The surface this binder covers on the DUF1064 domain-containing protein is made largely of strands and loops, with hydrophobic and charged side chains on both. The binder is a helical miniprotein of 70 residues. All structures, and every gain or loss in binding, are computed predictions that no measurement has confirmed.

Target sequence: MRVSARDIKAAGGLDKLLAAKGRENGTRPKPFRERREPGRMNKTEARYRDEVLEPARASGEIVDYRFEALKLRLADLTFYTPDFFVVRREFMEVVEIKGHWEDDARVKIKVAAEQYPCFKFTALRFVKGRWEQEEF

Starting binder: MTPEERKLGDLIQEMQTVAKIAVEAGYSIRVIYRWLLRLLKKQEPGMADARAKRIVREVIGEAQRAYAAQ

The predicted pose of the binder on its target:
Amino acid sequence: MRVSARDIKAAGGLDKLLAAKGRENGTRPKPFRERREPGRMNKTEARYRDEVLEPARASGEIVDYRFEALKLRLADLTFYTPDFFVVRREFMEVVEIKGHWEDDARVKIKVAAEQYPCFKFTALRFVKGRWEQEEF
Amino acid sequence: MTPEERKLGDLIQEMQTVAKIAVEAGYSIRVIYRWLLRLLKKQEPGMADARAKRIVREVIGEAQRAYAAQ
Repeated sequence: MRVSARDIKAAGGLDKLLAAKGRENGTRPKPFRERREPGRMNKTEARYRDEVLEPARASGEIVDYRFEALKLRLADLTFYTPDFFVVRREFMEVVEIKGHWEDDARVKIKVAAEQYPCFKFTALRFVKGRWEQEEF
Repeated sequence: MTPEERKLGDLIQEMQTVAKIAVEAGYSIRVIYRWLLRLLKKQEPGMADARAKRIVREVIGEAQRAYAAQ
């Protein structure tokens, strides 16, 4: 099962060893702030940033997040840039924000998740005032 | 350039991006190494272990040097 930072905190067990070892040296000013141009972020992506990611970073629940920071190869000359890359204490997560659910968007996430087992892949949709997630 | 050479080049670029972010976020080098080696072995299963390890060390070394220069 793929989990959010909220789920990891609830479980408690996943962060005990690897998170501590994965964070043994933070000697520079934080947080990491190389966000891309805010004007390119659509309304739903900006909402997720403002309601979820930035509060989580400020509270220390996540280490950092970046907008459109990765370019993942899916096939020859074929790439996928996820909306957010979220740096958590125990793992790294790719987050895709869905305004409308389309099958082609789900396909590229599934392909990326199989090729990059080192990341957790999560899609989020804002429906009737709530964030609904699907893990891949 | 062959499609296989292009695939490796693209993968190295992806690993470089991840390494830079992880180093800046304060992940331990050992964790980054294990993680990138797992990724590389997944994508290039026929690559000799010594070569894979060398590539990962070079990627991490570059990220560390870039971080130190800031």

Each trial alters the best design so far, called the parent, and is compared with it.

## Trial 1: position 42

What does p.Lys42Ser do in the binder's second helix? Predicted affinity stays about the same, so the parent is kept. Lysine rests against target Pro117, whereas serine only grazes it and Gln115. As the binder shifts, its Trp35 loses target Cys118 and Phe119, but new contacts may compensate, including a hydrogen bond from binder Arg38 to the target's Pro117 backbone.

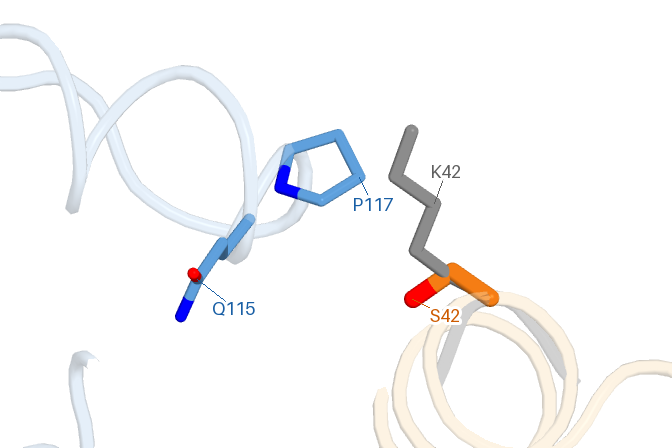
The p.Lys42Ser change near target Gln115 and Pro117, with the old side chain gray, the new one orange and target residues blue. Throughout, dashed lines are the polar contacts of just the one model drawn; only those that persist from model to model count as bonds in the text.

## Trial 2: positions 27 and 35

How does the pair p.Tyr27Phe + p.Trp35Thr fare? The modelled interface improves, and this becomes the parent. Without its hydroxyl, binder loop residue 27 gives up hydrogen bonds to the target backbone at Arg88 and Phe91, but packs against Val87, Arg88, Arg89 and Met92. Binder Thr35 keeps tryptophan's packing with target Met92 and Cys118, while losing Phe119 and the Cys118 backbone bond. The binder shifts, and its Arg38 bonds to the target's Pro117 backbone. Neither change can be credited alone.

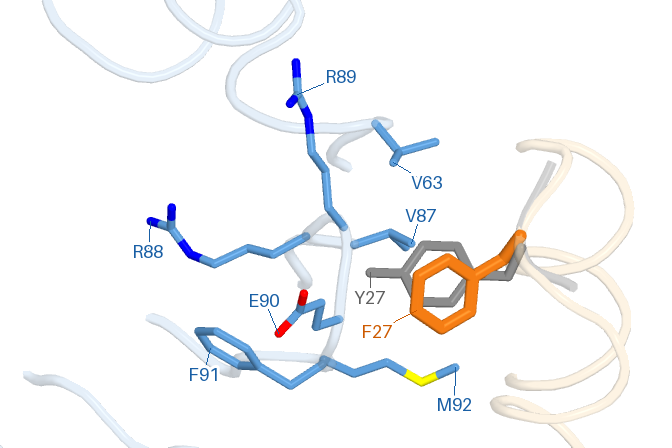
The p.Tyr27Phe change beside target Val87, Arg88, Arg89, Phe91 and Met92.

## Trial 3: position 21

Does removing a single carbon with p.Ile21Val matter? Predicted affinity is much lower. Both side chains reach from the first helix to target Arg66 and Phe85, though the binder shifts. The unchanged partners do not explain so large a loss; perhaps isoleucine fills the space more snugly.

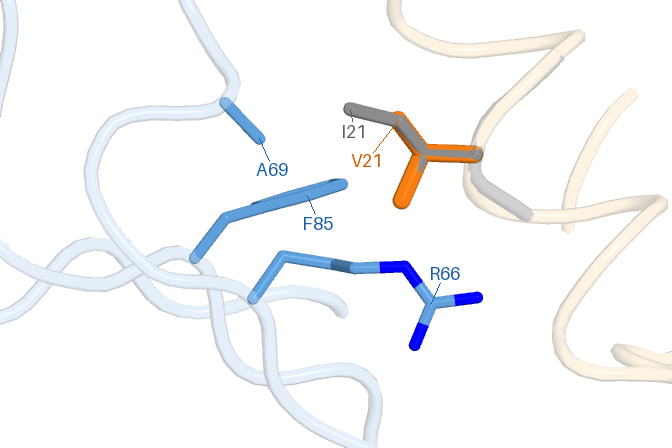
Target Arg66, Ala69 and Phe85 around p.Ile21Val.

## Trial 4: position 14

What follows when p.Glu14Arg reverses a charge on the first helix? The modelled interface deteriorates severely. Glutamate lies against target Lys71, Leu72 and Tyr116, and hydrogen-bonds to Tyr116 and the Arg73 backbone. With arginine, the binder cannot be placed reliably. A long, positive hydrogen-bond donor probably cannot replace an acceptor here.

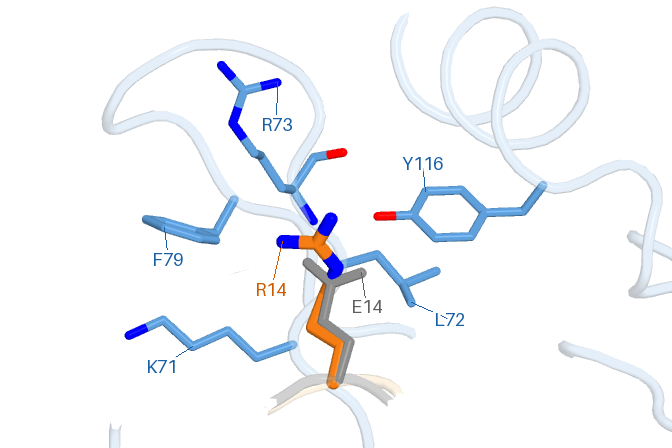
The p.Glu14Arg variant laid onto the parent's pose, near target Lys71, Leu72, Arg73 and Tyr116.

## Trial 5: position 35

Does the longer reach of p.Thr35Arg suit the second helix? The change is predicted to destabilize the complex. Arginine finds the backbone of target Glu90 and leans on Phe91, but abandons threonine's partners, Met92 and Cys118. Binder Arg38 also loses target Cys118. The new hydrogen bond apparently does not repay the lost nonpolar packing.

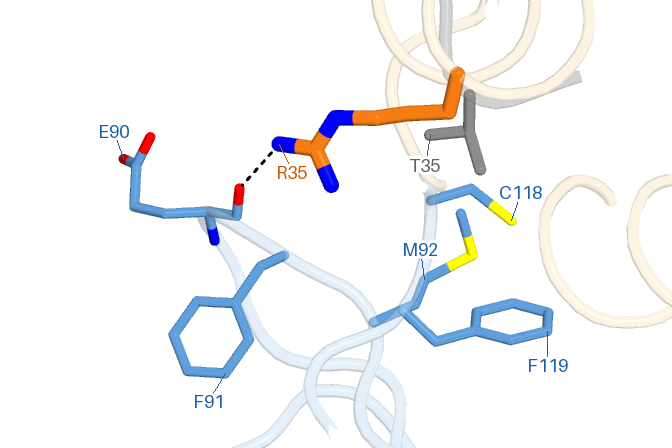
The p.Thr35Arg change among target Glu90, Phe91, Met92 and Cys118.

## Trial 6: position 20

What comes of placing a ring on the first helix with p.Lys20Tyr? The modelled interface is about as good as before, and the parent stays. Lysine sits near the like charge of target Arg66; tyrosine removes that pairing and meets target Phe32. Any repulsion therefore seems to cost little.

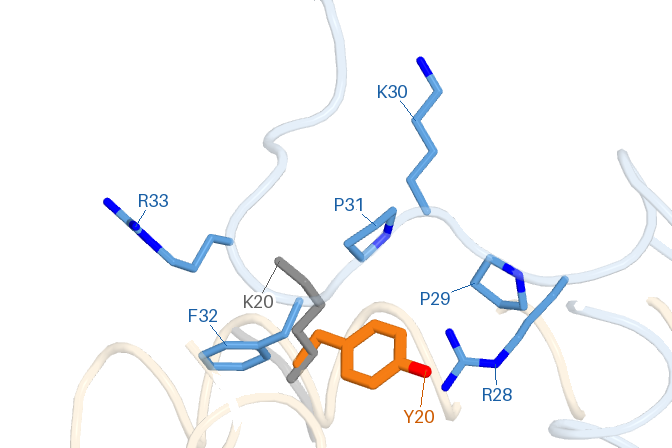
The p.Lys20Tyr change beside the target stretch from Arg28 to Arg33.

## Trial 7: position 20

And if p.Lys20Arg keeps the positive charge? Predicted affinity is essentially unchanged, so the change is not retained. Arginine leaves target Arg66 without finding a lasting partner. With lysine, tyrosine and arginine faring alike, this position appears to contribute little.

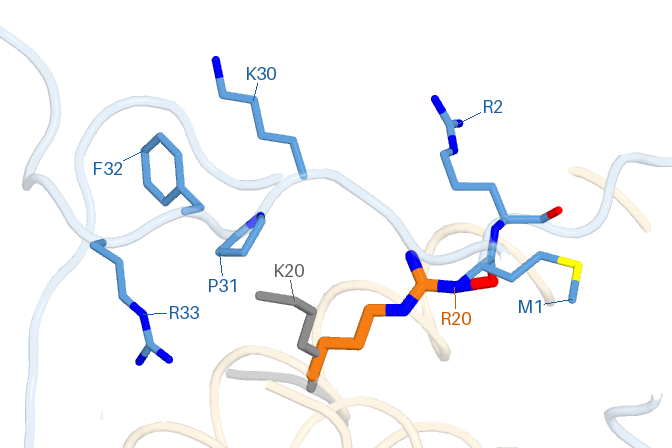
The p.Lys20Arg change with target Met1, Arg2 and Lys30 to Arg33.

## Trial 8: position 21

Can another branched side chain serve, as in p.Ile21Thr? This change is predicted to destabilize the complex greatly. Isoleucine nestles against target Arg66 and Phe85, while the threonine variant has no dependable placement. Both threonine and valine are smaller than isoleucine, suggesting a need for nonpolar bulk, and a hydroxyl may add a burial penalty.

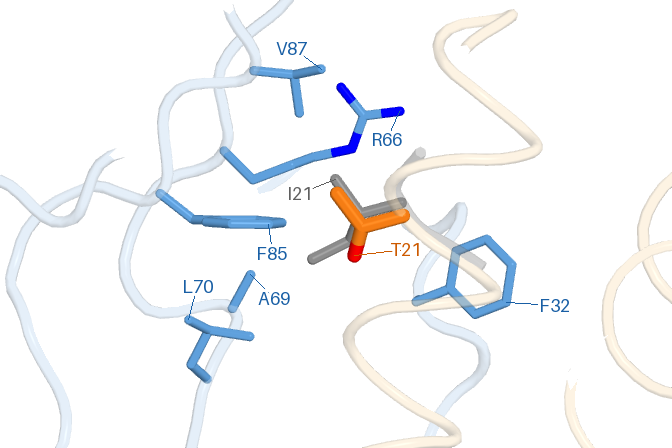
Target Arg66, Leu70, Phe85 and Val87 around p.Ile21Thr.

## Trial 9: position 14

Is one acid as good as another in p.Glu14Asp? Predicted affinity is far lower. Aspartate still touches target Leu72 and bonds to Tyr116, but loses the Arg73 backbone bond and the packing with Lys71 and Tyr116. Taken with the arginine result, this suggests that the site needs both a carboxylate and glutamate's reach.

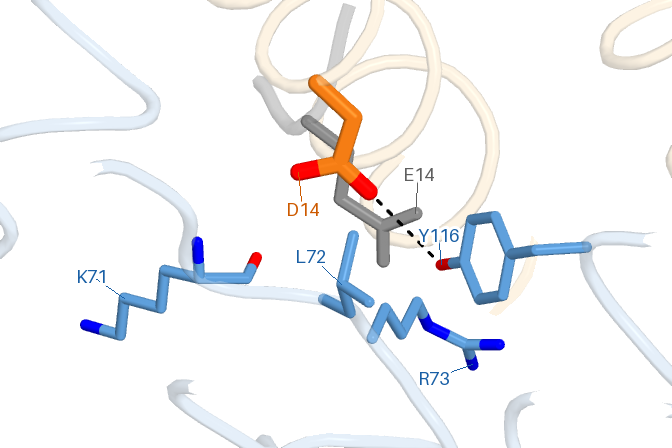
The p.Glu14Asp change facing target Lys71, Leu72, Arg73 and Tyr116.

## Trial 10: position 69

What does p.Ala69Tyr do on the third helix? The modelled interface holds about level, and the parent remains. Neither side chain makes persistent contact with the target, so the ring presumably has nothing to engage.

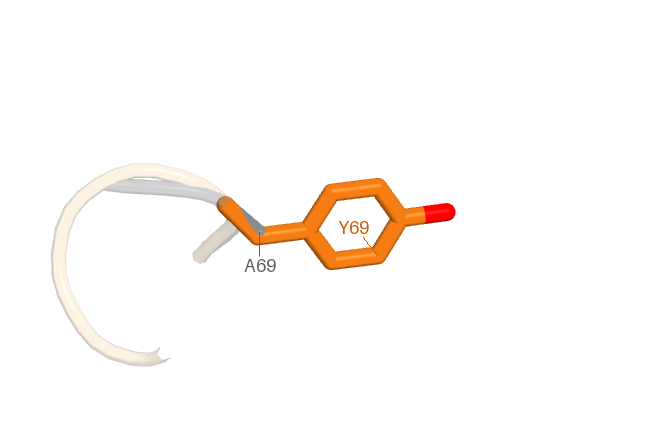
The p.Ala69Tyr change, with no target residue close enough to draw.

## Trial 11: position 22

How does the first helix take the added bulk of p.Ala22Ile? The modelled interface deteriorates sharply. Alanine just brushes target Met92; isoleucine reaches target Phe85, but with the binder docked differently. The likely reading is that the parent's arrangement leaves little room here.

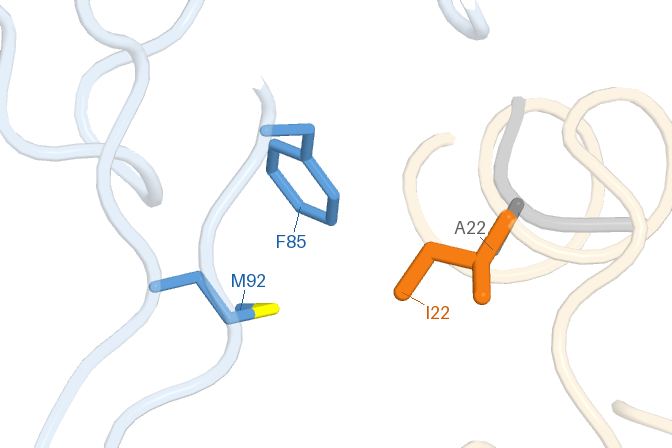
The p.Ala22Ile change next to target Phe85 and Met92.

## Trial 12: position 43

What happens when p.Gln43Asn shortens an amide on the second helix? Predicted affinity is higher, and the change is carried forward. Both amides hydrogen-bond to the backbone of target Gln115, so the contacts leave the gain unexplained. The binder shifts, and a shorter side chain may sacrifice less freedom in making the bond.

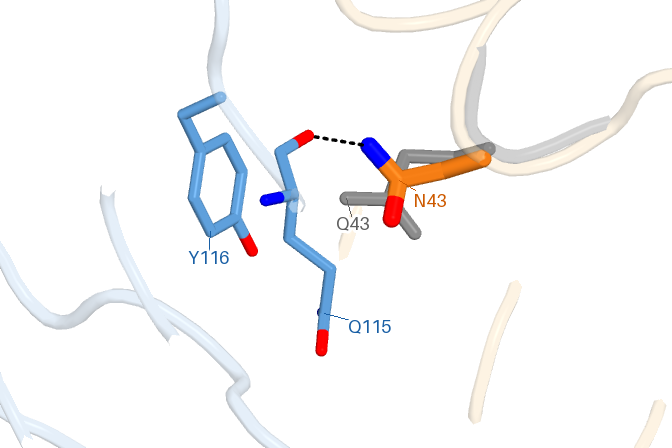
Target Gln115 and Tyr116 beside p.Gln43Asn.

## Trial 13: position 35

Where does trimming the side chain with p.Thr35Ala lead? It is predicted to destabilize the complex markedly. In this parent threonine sits against target Cys118, whereas alanine only skims Cys118 and Met92. Binder Arg38 loses target Cys118 too, although binder Lys42 gains target Glu114. Arginine at position 35 also gave up Cys118, which suggests that this packing matters.

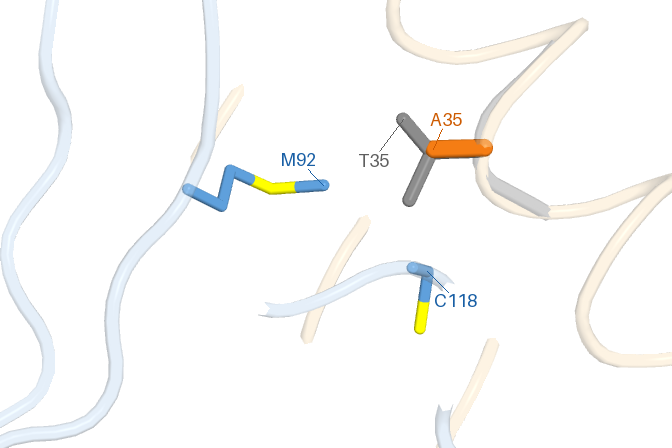
The p.Thr35Ala change opposite target Met92 and Cys118.

## Trial 14: position 18

What does a larger hydrophobic residue, p.Val18Leu, bring to the first helix? The result is a much lower predicted affinity. Valine presses against target Met92, while leucine yields no trustworthy bound arrangement. Crowding is plausible, though there are no new contacts to confirm it.

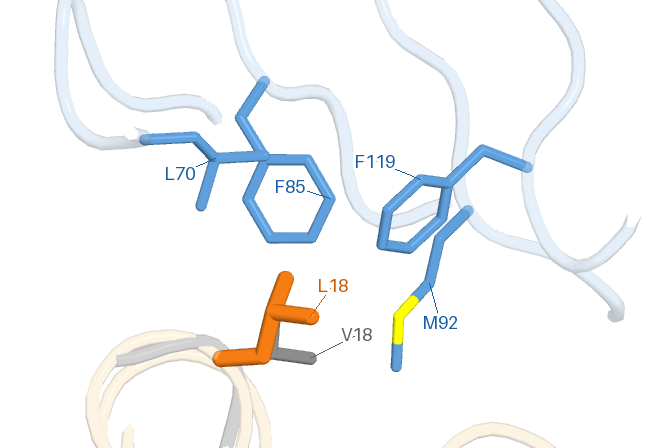
The p.Val18Leu variant laid onto the parent's pose, near target Leu70, Phe85, Met92 and Phe119.

## Trial 15: position 32

Does moving a branch with p.Ile32Leu make a difference? It is predicted to stabilize the complex and gives a new parent. Either residue makes only glancing contact with target Met92, and binder Phe27 loses target Arg88 and Arg89 as the binder shifts. These contacts do not account for the gain; leucine's greater helical preference may help the second helix.

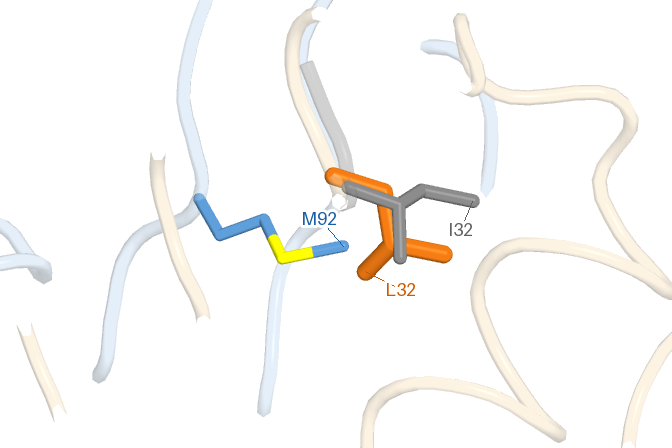
The p.Ile32Leu change near target Met92.

## Trial 16: positions 31 and 38

What if p.Val31Lys + p.Arg38Glu redistributes charge along the second helix? Predicted affinity hardly moves, and the parent stands. Lysine forms a salt bridge with target Glu90, which valine scarcely reached. Glutamate keeps arginine's packing against target Pro117 and Cys118 but loses the Pro117 backbone bond. The binder also gains some packing elsewhere. Gains and losses may cancel, but the changes are not tested separately.

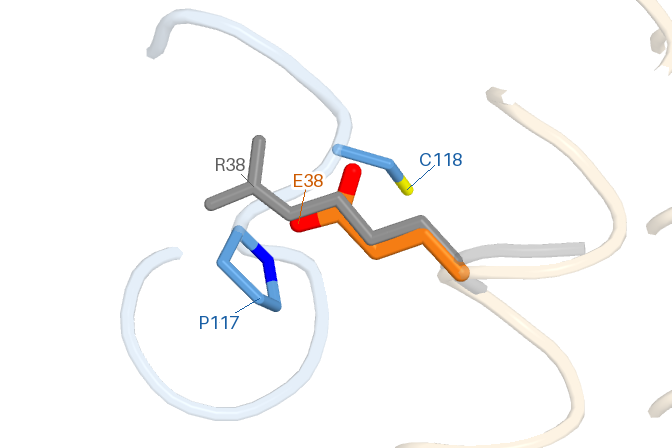
The p.Arg38Glu change beside target Pro117 and Cys118.

## What the predictions favor

The best design comes from trial 15 and carries p.Tyr27Phe + p.Ile32Leu + p.Trp35Thr + p.Gln43Asn. Its predicted affinity is far higher than the starting binder's, and its interface is modelled with confidence.

Final binder: MTPEERKLGDLIQEMQTVAKIAVEAGFSIRVLYRTLLRLLKKNEPGMADARAKRIVREVIGEAQRAYAAQ

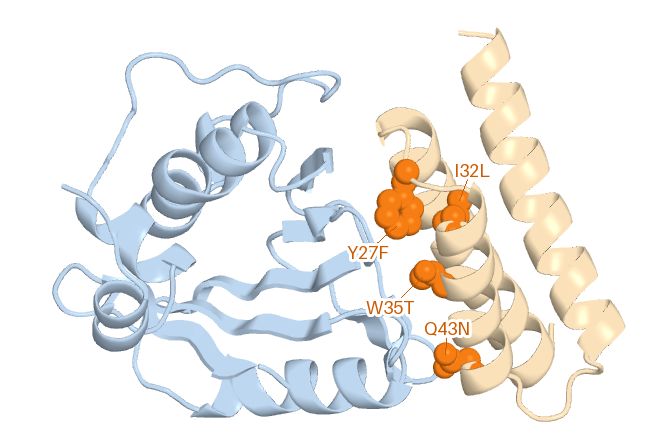
The final complex, with the target pale blue, the binder pale orange and side chains that differ from the start as orange spheres.

On the binder's first helix, the predictions favor a precise fit: glutamate at 14 to reach target Tyr116 and the Arg73 backbone, valine at 18 and isoleucine at 21 around target Phe85, and a small alanine at 22. Binder Arg6 and Glu24 form salt bridges with target Asp76 and Arg66, respectively, though no trial tests them.

On the second helix, they favor leucine at 32, a compact threonine at 35 against target Cys118, and asparagine at 43 bonded to the target's Gln115 backbone. In the preceding loop, binder Phe27 covers target Val87, Phe91 and Met92, although its advantage over tyrosine is seen only together with binder Thr35. Binder positions 20, 42 and 69 tolerate the replacements tried.

The predictions argue against shortening the binder's Glu14 or reversing its charge, shrinking its Ile21, enlarging its Val18 or Ala22, and trading its Thr35 for a side chain that loses the packing with target Cys118.